An arginine on one of the target's helices sits in the middle of our site, offering both a positive charge to pair with and a long side chain to lie against. It belongs to a zinc-specific metallo-regulatory protein from Bacillota, and our binder is an antibody Fv.

Here is the target: MTVEQALQLLKEKGYKYTGKREEMVRIFAQEKRYMSAREMLSRMQEEYPALSFDTVYRNLTLFTDLNIVEVTELGGERKYRFRCSMDEHHHHLICLSCGKTRHIRSCPLDGMFGQPDGFRITDHKFEIYGYCSDCEESHV

And here is our starting design: VH: DVQLQESGPSLVKPSQTLSLTCSVTGDSVADDLWSWIRKFPGNRLEYMGYVDEDGDLFYNPSLKSRISITRDTSKNQYYLDLNSVTTEDTATYYCANTFKGYWGQGTLVTVSA VL: DIVLTQSPATLSVTPGNSVSLSCRASQSVFDGLHWYQQKSHESPRLLIKYVTELMSGIPSRFSGSGSGTDFTLSINSVETEDFGMYFCQQFSVSSTTFGGGTKLEIK

The predicted pose of the binder on its target:
């Protein structure tokens, strides 16, 4: 997902352009990691000091519904990241400390199930959690 | 210091349009999300829709063909229009900012021939 | 549409005892779940937003928990002023709905 693709998808779905929506999308494109709604608010308040948490949360909900962002739970907290591609078959290594991600180039589950009779597989979840090298030094 | 006040008819005939006004004092209609909610006899709440600070709208899908929410930021008001009402639309109607917990007192609207 | 199912429909309790009210969503609403109280002849009052954030002026005997599809409102040591209707509300996937409510009444 690029910034331009995300803004075009919003437009195609009938949502108004706003500077706040563009800035949120640009932050996701820059960070390439899972972020909480509070982290997004903190980043947004650099340009929009009066921005409320409720506004950020509502737009994150919209972006999730439109598949602009992905959502997961890290440390009991909901986190969001920019969707890497329109292809739904992708997996990540996720740092439990900083939320940085690395793309896993192949699905380890490919071929395990084959083509089940009477069932069309549309999706699965497979993510690997740990600590990146920078954060591993902080954990004993 | 924030007050919301519903105004409009208390009696509407079937097939007509129900029109309500919410007057807001102590906060700006232009800068936040403002909602209409109704409570039916029997204590069931229904979220009808909202208009937000960017002018984006949400309408409950069960009402989408009949509902319209608009605002006038110069009067600091927002409005509900519900078309083609029936007796099943009899309810207490609230204007609200649900995220901040601001609610009007509610106005009972009866739909009757 | 996301359906919120509240249980029980009615809960009878002696003042001083603790209770838990359940709200179950038909699909994940993440942390976009809120709790309201409505007493007779009053407007709804927001108690908790985003599952756990207690609103200013709400007594600390109220607390919320849960995530995803299962949510709980807890009231420790119920007081006589707590009797009334309780509603959950979701605001997550470009929709907003209320649960059917739980009536908390004196036993």
């Amino acid at each position: 997902m690029t910034v331009e693709q995300a803004l075009q998808l919003l437009k195609e779905k009938g949502y108004k352009y706003t500077g706040k929506r563009e800035e949120m999308v640009r932050i996701f494109a820059q960070e390439k990691r899972y972020m909480s709604a509070r982290e997004m608010l903190s980043r947004m308040q650099e340009e929009y000091p009066a921005l409320s948490f409720d506004t950020v949360y509502r737009n994150l909900t919209l972006f999730t519904d439109l598949n602009i962002v992905e959502v997961t739970e890290l440390g009991g907290e909901r986190k969001y990241r920019f969707r890497c591609s329109m292809d739904e078959h992708h997996h990540h290594l996720i740092c439990l400390s900083c939320g940085k991600t690395r793309h896993i180039r192949s699905c380890p589950l490919d071929g395990m199930f084959g083509q089940p009779d009477g069932f069309r597989i549309t999706d699965h979840k497979f993510e690997i959690y740990g600590y990146c090298s920078d954060c591993e030094e902080s954990h004993v | 210091d924030v007050q919301l006040q519903e105004s409009g008819p208390s009696l509407v005939k079937p097939s007509q349009t129900l029109s309500l006004t919410c007057s807001v004092t102590g906060d700006s209609v232009a800068d936040d999300l403002w909602s209409w909610i109704r409570k039916f006899p029997g204590n069931r709440l229904e979220y009808m829709g909202y208009v937000d600070e960017d002018g984006d709208l949400f309408y409950n899908p069960s009402l989408k063909s009949r509902i319209s929410i608009t605002r006038d930021t110069s009067k600091n008001q927002y409005y509900l229009d519900l078309n083609s009402v029936t007796t099943e639309d009899t309810a207490t109607y609230y204007c609200a900012n649900t995220f901040k917990g601001y609610w009007g007192q509610g106005t009972l609207v009866t739909v009757s021939a | 549409d996301i359906v919120l199912t509240q249980s029980p429909a009615t809960l009878s309790v002696t003042p001083g005892n603790s209770v838990s009210l359940s709200c179950r969503a038909s699909q994940s609403v993440f942390d976009g779940l809120h709790w309201y109280q409505q007493k007779s002849h009053e407007s709804p009052r927001l108690l908790i937003k985003y599952v756990t954030e207690l609103m200013s002026g709400i007594p600390s005997r109220f607390s919320g928990s849960g995530s995803g599809t299962d949510f709980t409102l807890s009231i420790n040591s119920v007081e006589t002023e707590d009797f009334g209707m309780y509603f959950c509300q979701q605001f997550s996937v470009s929709s907003t709905t209320f649960g059917g409510g739980t009536k908390l009444e004196i036993k």

However plausible they look, these structures and binding effects are predictions, not measurements. Numbering is sequential along each chain. I label antibody residues heavy or light, so the rest are the target's.

At the start, heavy Asp52 and heavy Glu53 form salt bridges with that arginine, Arg58. The light chain covers neighbouring Phe53, Asp54 and Tyr57, and reaches out to Asp65 and Arg78. Each candidate is compared with the baseline, our best design so far.

## Candidate 1

In our computational screen, heavy Leu33→Pro is predicted to strengthen binding. Both side chains rest against Arg58 from CDR-H1, so look next door, in CDR-H2. Heavy Tyr50 now meets Arg58, heavy Asp52 pairs with Arg21, and heavy Asp56 touches Tyr15, although heavy Glu53 loses its hydrogen bond to Thr55. The compact proline may let that loop settle closer. We carry it forward.

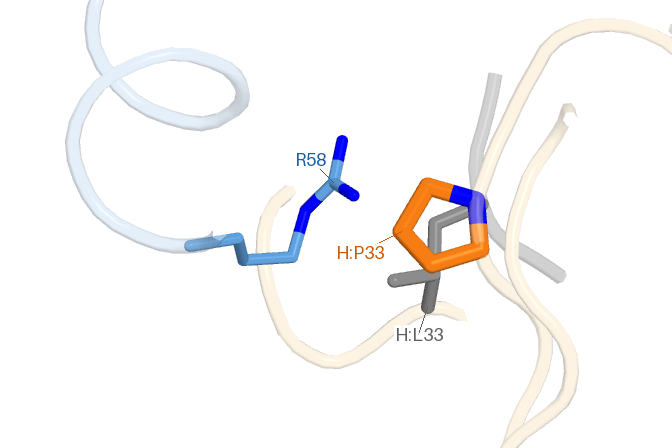
Heavy Leu33→Pro beside Arg58, with the old side chain gray, the new one orange and the target blue. The close-ups each come from a single predicted structure, whose polar contacts are dashed; the discussion ignores those that don't recur across predictions.

## Candidate 2

The interaction between the target and the heavy Phe99→Leu + light Phe30→Leu + light Tyr50→Arg variant is predicted to suffer badly. No reliable bound structure emerges. In the baseline, heavy Phe99 lies against Asp54 and Arg58, light Phe30 covers strand residues including Arg78, and light Tyr50 meets Phe53 and Tyr57. Losing aromatic surface could explain it, but we can't single out a swap.

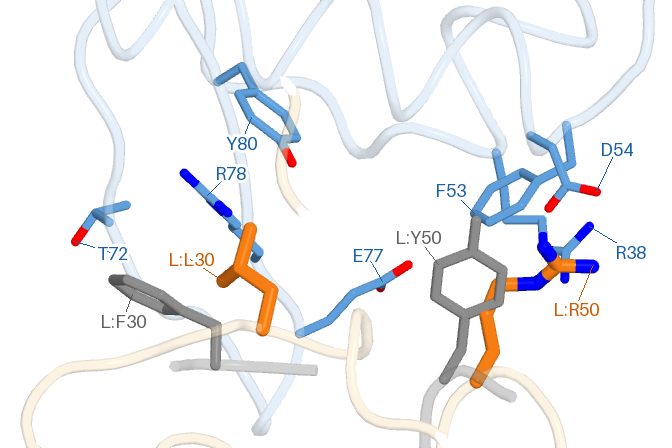
Light Phe30→Leu + light Tyr50→Arg, overlaid on the baseline pose near Phe53, Asp54 and Arg78.

## Candidate 3

If the binder takes on light Tyr50→Pro, its engagement is expected to be severely impaired. This CDR-L2 tyrosine leans on Phe53 and Tyr57 while hydrogen-bonding to Asp54. Proline has neither the aromatic ring nor the hydroxyl, and might distort the loop. That is inference, since the complex can't be placed with confidence.

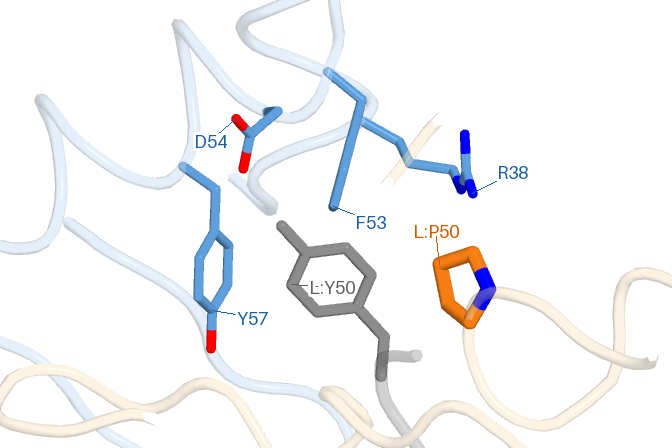
Light Tyr50→Pro, with Phe53, Asp54 and Tyr57.

## Candidate 4

For light Phe30→Leu + light Asp31→Gly + light Phe91→Ile, predicted binding is far lower. With no dependable pose, we can only ask what is removed: the CDR-L1 ring over the target's strands, the side chain hydrogen-bonded to Tyr57, and the CDR-L3 ring against Tyr57, Arg58 and Thr61. Any could contribute.

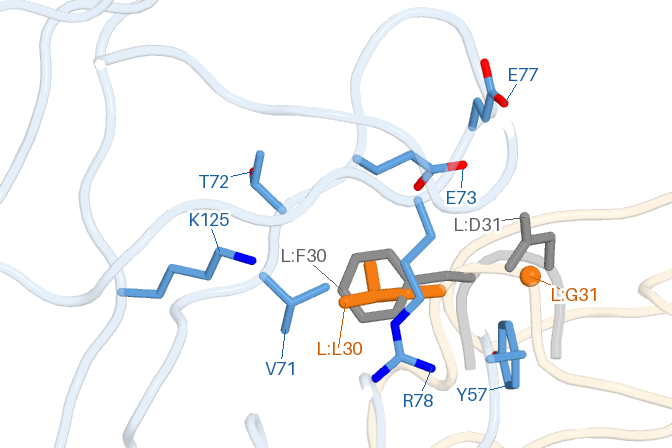
Light Phe30→Leu + light Asp31→Gly, near Tyr57, Val71 and Arg78.

## Candidate 5

Next we evaluate heavy Asp54→Trp + light Asp31→Glu + light Ser95→Thr, which is predicted to bind more strongly than the baseline. Heavy Asp54 touches only Thr18, whereas the broad tryptophan spans Lys16, Thr18 and Arg21. The longer light Glu31 lies along Tyr57 and moves its hydrogen bond from that residue to the Arg78 backbone, despite approaching the negative Glu77. Light position 95 makes no lasting contact either way. The added surface may help, though credit stays shared, and all three swaps join the baseline.

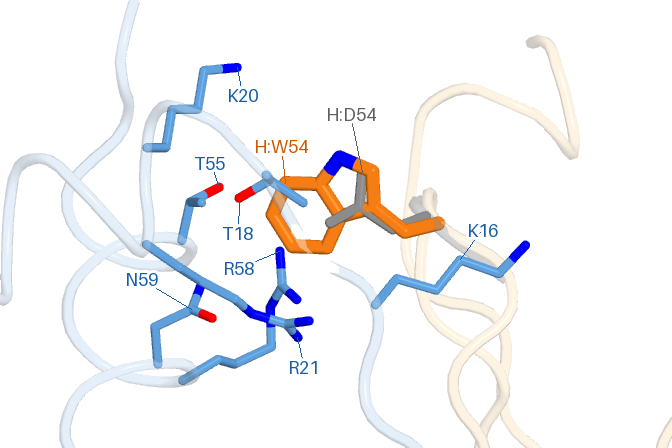
Heavy Asp54→Trp, with Lys16, Thr18 and Arg21.

## Candidate 6

In the heavy Pro33→Arg + heavy Tyr50→Asn + light Ser94→Asn variant, modelled recognition is far poorer than the baseline's. Both original heavy residues flank Arg58, and light Ser94 hydrogen-bonds to Asp65 through backbone and side chain. The new arrangement is uncertain, but an arginine beside Arg58 could well be repelled.

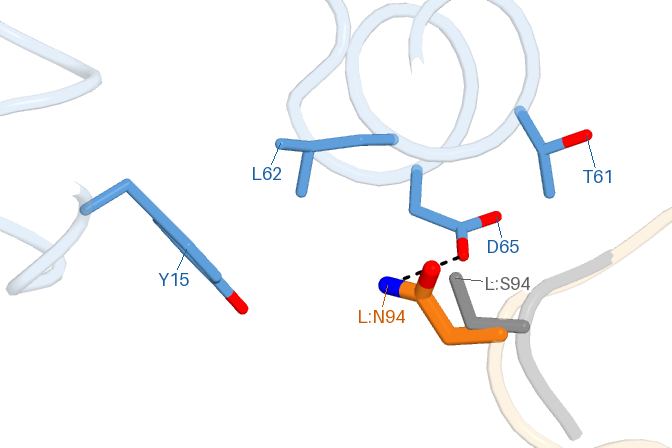
Light Ser94→Asn, near Thr61, Leu62 and Asp65.

## Candidate 7

Our screen predicts that heavy Pro33→Tyr + light Val29→Tyr + light Ser94→Leu greatly weakens binding. Again we get no trustworthy complex. Tyrosine may crowd Arg58 where proline fits, and leucine has no hydroxyl for Asp65. Light Val29 has no stable target contact, so any effect there may be indirect.

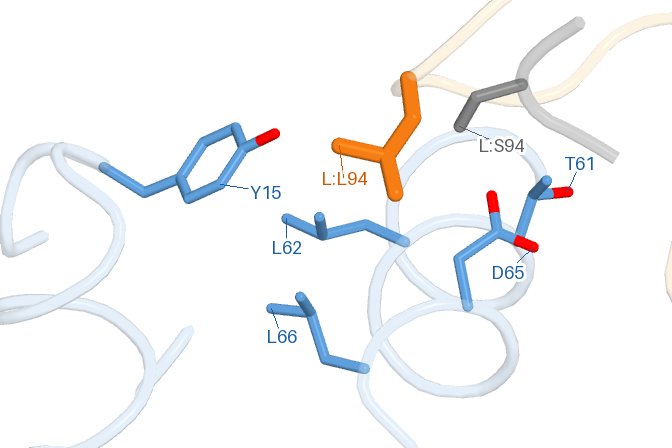
Light Ser94→Leu, near Leu62, Asp65 and Leu66.

## Candidate 8

With heavy Pro33→Leu + heavy Trp54→Tyr + light Thr95→Ser, the computed interaction suffers greatly. Heavy Tyr54 still covers Thr18 and Arg21 and makes a backbone hydrogen bond to Lys16, while light position 95 remains uninvolved. The restored leucine touches Arg58, but heavy Tyr50 lets go of it, and heavy Phe58 leaves Tyr15 and Leu62. That fits the idea that proline helps seat CDR-H2, without proving it.

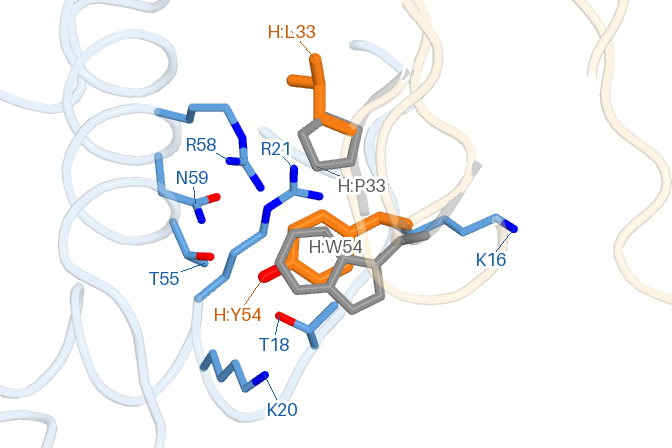
Heavy Trp54→Tyr + heavy Pro33→Leu, with Lys16, Thr18, Arg21 and Arg58.

## Candidate 9

If the binder takes on light Glu53→Gln + light Phe91→Leu + light Thr96→Ile, we expect enhanced engagement. Light Leu91 keeps the phenylalanine's contact with Tyr57 but gives up Arg58. Light position 53 loses a glancing touch on Arg38, and light position 96 has no persistent contact before or after. These contacts don't explain the gain. All three swaps go into the baseline.

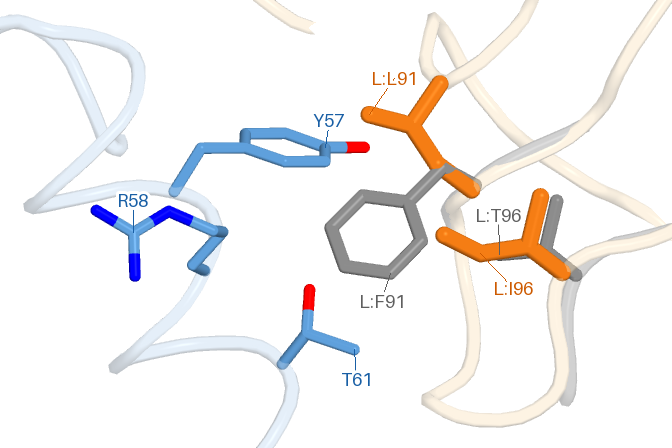
Light Phe91→Leu + light Thr96→Ile, with Tyr57, Arg58 and Thr61.

## Candidate 10

For light Glu31→Asp + light Leu91→Phe + light Ser92→Met, predicted binding is lower. Yet light Asp31 trades the bond to the Arg78 backbone for a salt bridge and hydrogen-bonds to Tyr57. Light Phe91 reaches Arg58 and Thr61, and light Met92 adds packing against Arg78. The interface looks richer, so the contacts leave this decline unexplained.

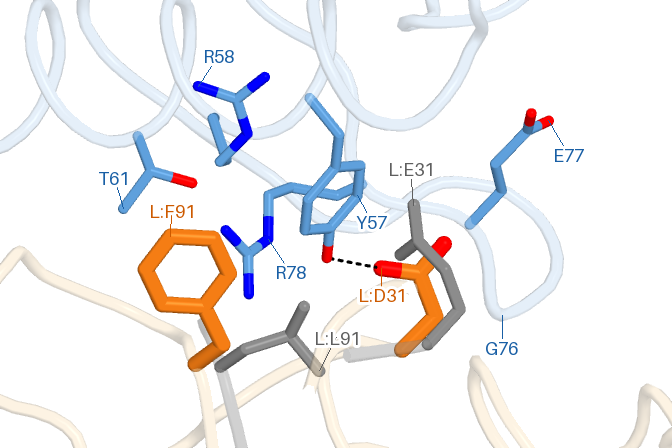
Light Glu31→Asp + light Leu91→Phe, among Tyr57, Arg58, Thr61 and Arg78.

## Candidate 11

Now we evaluate heavy Trp54→Phe + light Leu91→Phe + light Ser92→Glu, predicted to bind far more weakly than the baseline. The smaller heavy-chain ring keeps Thr18 and Arg21 but exchanges Asn59 for Lys20. Light Phe91 regains Arg58, and light Glu92 pairs with Arg78 in place of serine's backbone hydrogen bond. Tryptophan may fill its patch better, but that swap isn't isolated.

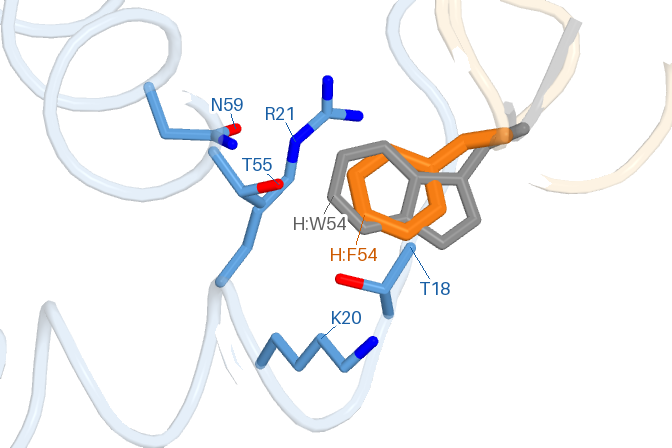
Heavy Trp54→Phe, with Thr18, Lys20, Arg21 and Asn59.

## Candidate 12

In the light Ser92→Glu variant, computed recognition is poorer than the baseline's. Glutamate lies against Arg78, forms a salt bridge with it and hydrogen-bonds to Tyr57, but the backbone bond to Arg78 disappears. Perhaps that loss, plus the cost of stripping water from a charge, outweighs the gains. The milder drop suggests that the previous candidate's other swaps, taken together, also hurt.

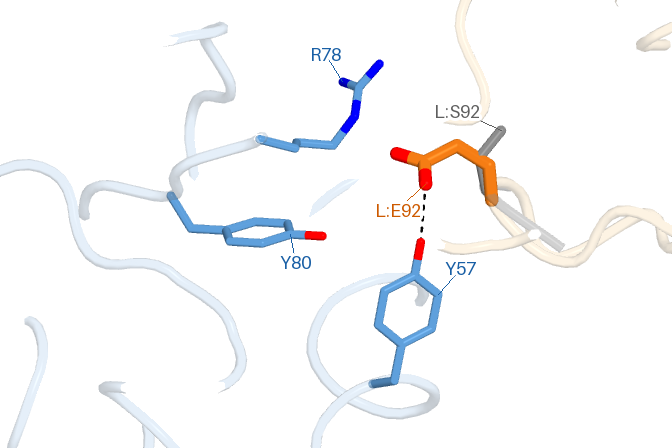
Light Ser92→Glu, beside Tyr57, Arg78 and Tyr80.

## Candidate 13

In our screen, heavy Glu53→Ile + light Phe30→Tyr + light Ser92→Leu is predicted to weaken binding sharply. Isoleucine cannot keep the salt bridge to Arg58, and both light swaps add bulk at positions contacting Arg78. Without a convincing pose, either explanation remains a guess.

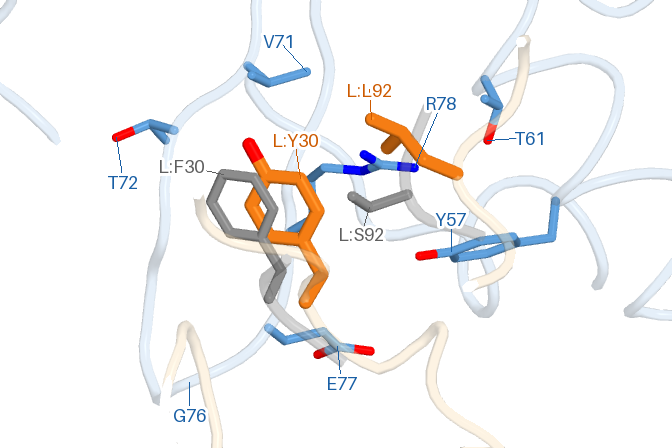
Light Phe30→Tyr + light Ser92→Leu, overlaid on the baseline pose near Tyr57, Val71 and Arg78.

## Candidate 14

The modelled interaction between the target and the heavy Tyr50→Asn variant suffers. Tyrosine lies against Arg58, while the shorter asparagine finds no lasting partner. Aromatic rings suit arginine's flat, charged tip, and this lone swap suggests that the packing matters here.

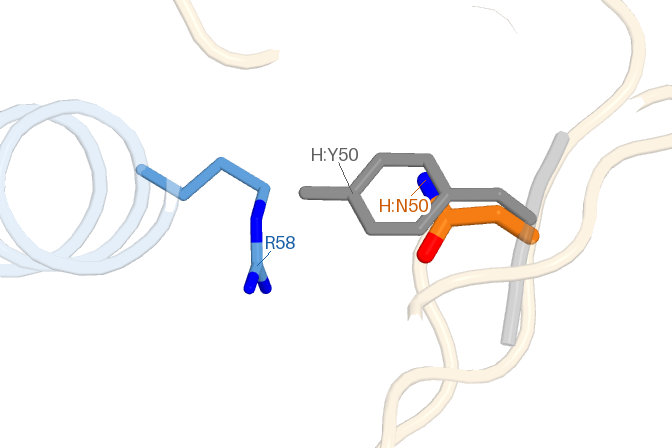
Heavy Tyr50→Asn, beside Arg58.

## What the target asks for

Our best design is candidate 9, predicted to bind far better than the start. It carries heavy Leu33→Pro + heavy Asp54→Trp + light Asp31→Glu + light Glu53→Gln + light Phe91→Leu + light Ser95→Thr + light Thr96→Ile.

Here is its sequence: VH: DVQLQESGPSLVKPSQTLSLTCSVTGDSVADDPWSWIRKFPGNRLEYMGYVDEWGDLFYNPSLKSRISITRDTSKNQYYLDLNSVTTEDTATYYCANTFKGYWGQGTLVTVSA VL: DIVLTQSPATLSVTPGNSVSLSCRASQSVFEGLHWYQQKSHESPRLLIKYVTQLMSGIPSRFSGSGSGTDFTLSINSVETEDFGMYFCQQLSVSTITFGGGTKLEIK

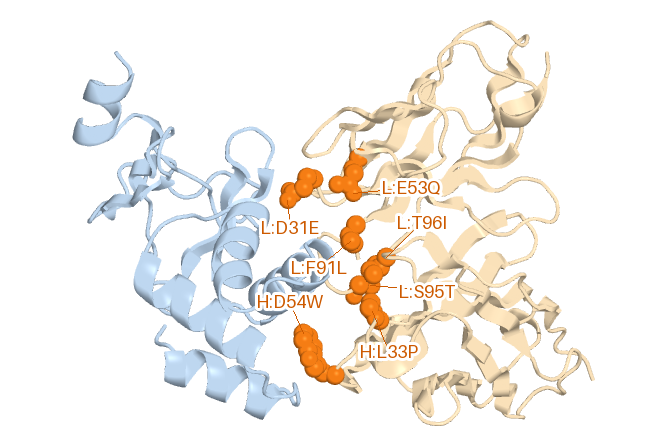
The final complex, with the target pale blue, the binder pale orange and the changed side chains as orange spheres.

The predictions favor surrounding Arg58 with a compact heavy Pro33, aromatic heavy Tyr50 and heavy Phe99, and acidic heavy Glu53. The basic patch around Lys16 and Arg21 takes acids at heavy positions 52 and 56, with a broad tryptophan at heavy 54.

On the light chain, they favor light Tyr50 against Phe53 and Tyr57, joined by light Lys49 at Asp54. Light Phe30 covers Arg78, and small serines at light positions 92 and 94 hydrogen-bond to Arg78 and Asp65. Light Glu31 and light Leu91 border Tyr57, though, like the tryptophan, they are supported only as parts of combined swaps.

Above all, the predictions advise against stripping the ring from position 50 of either antibody chain, against bulky residues at heavy 33, and against trading the backbone hydrogen bond of light Ser92 for a salt bridge.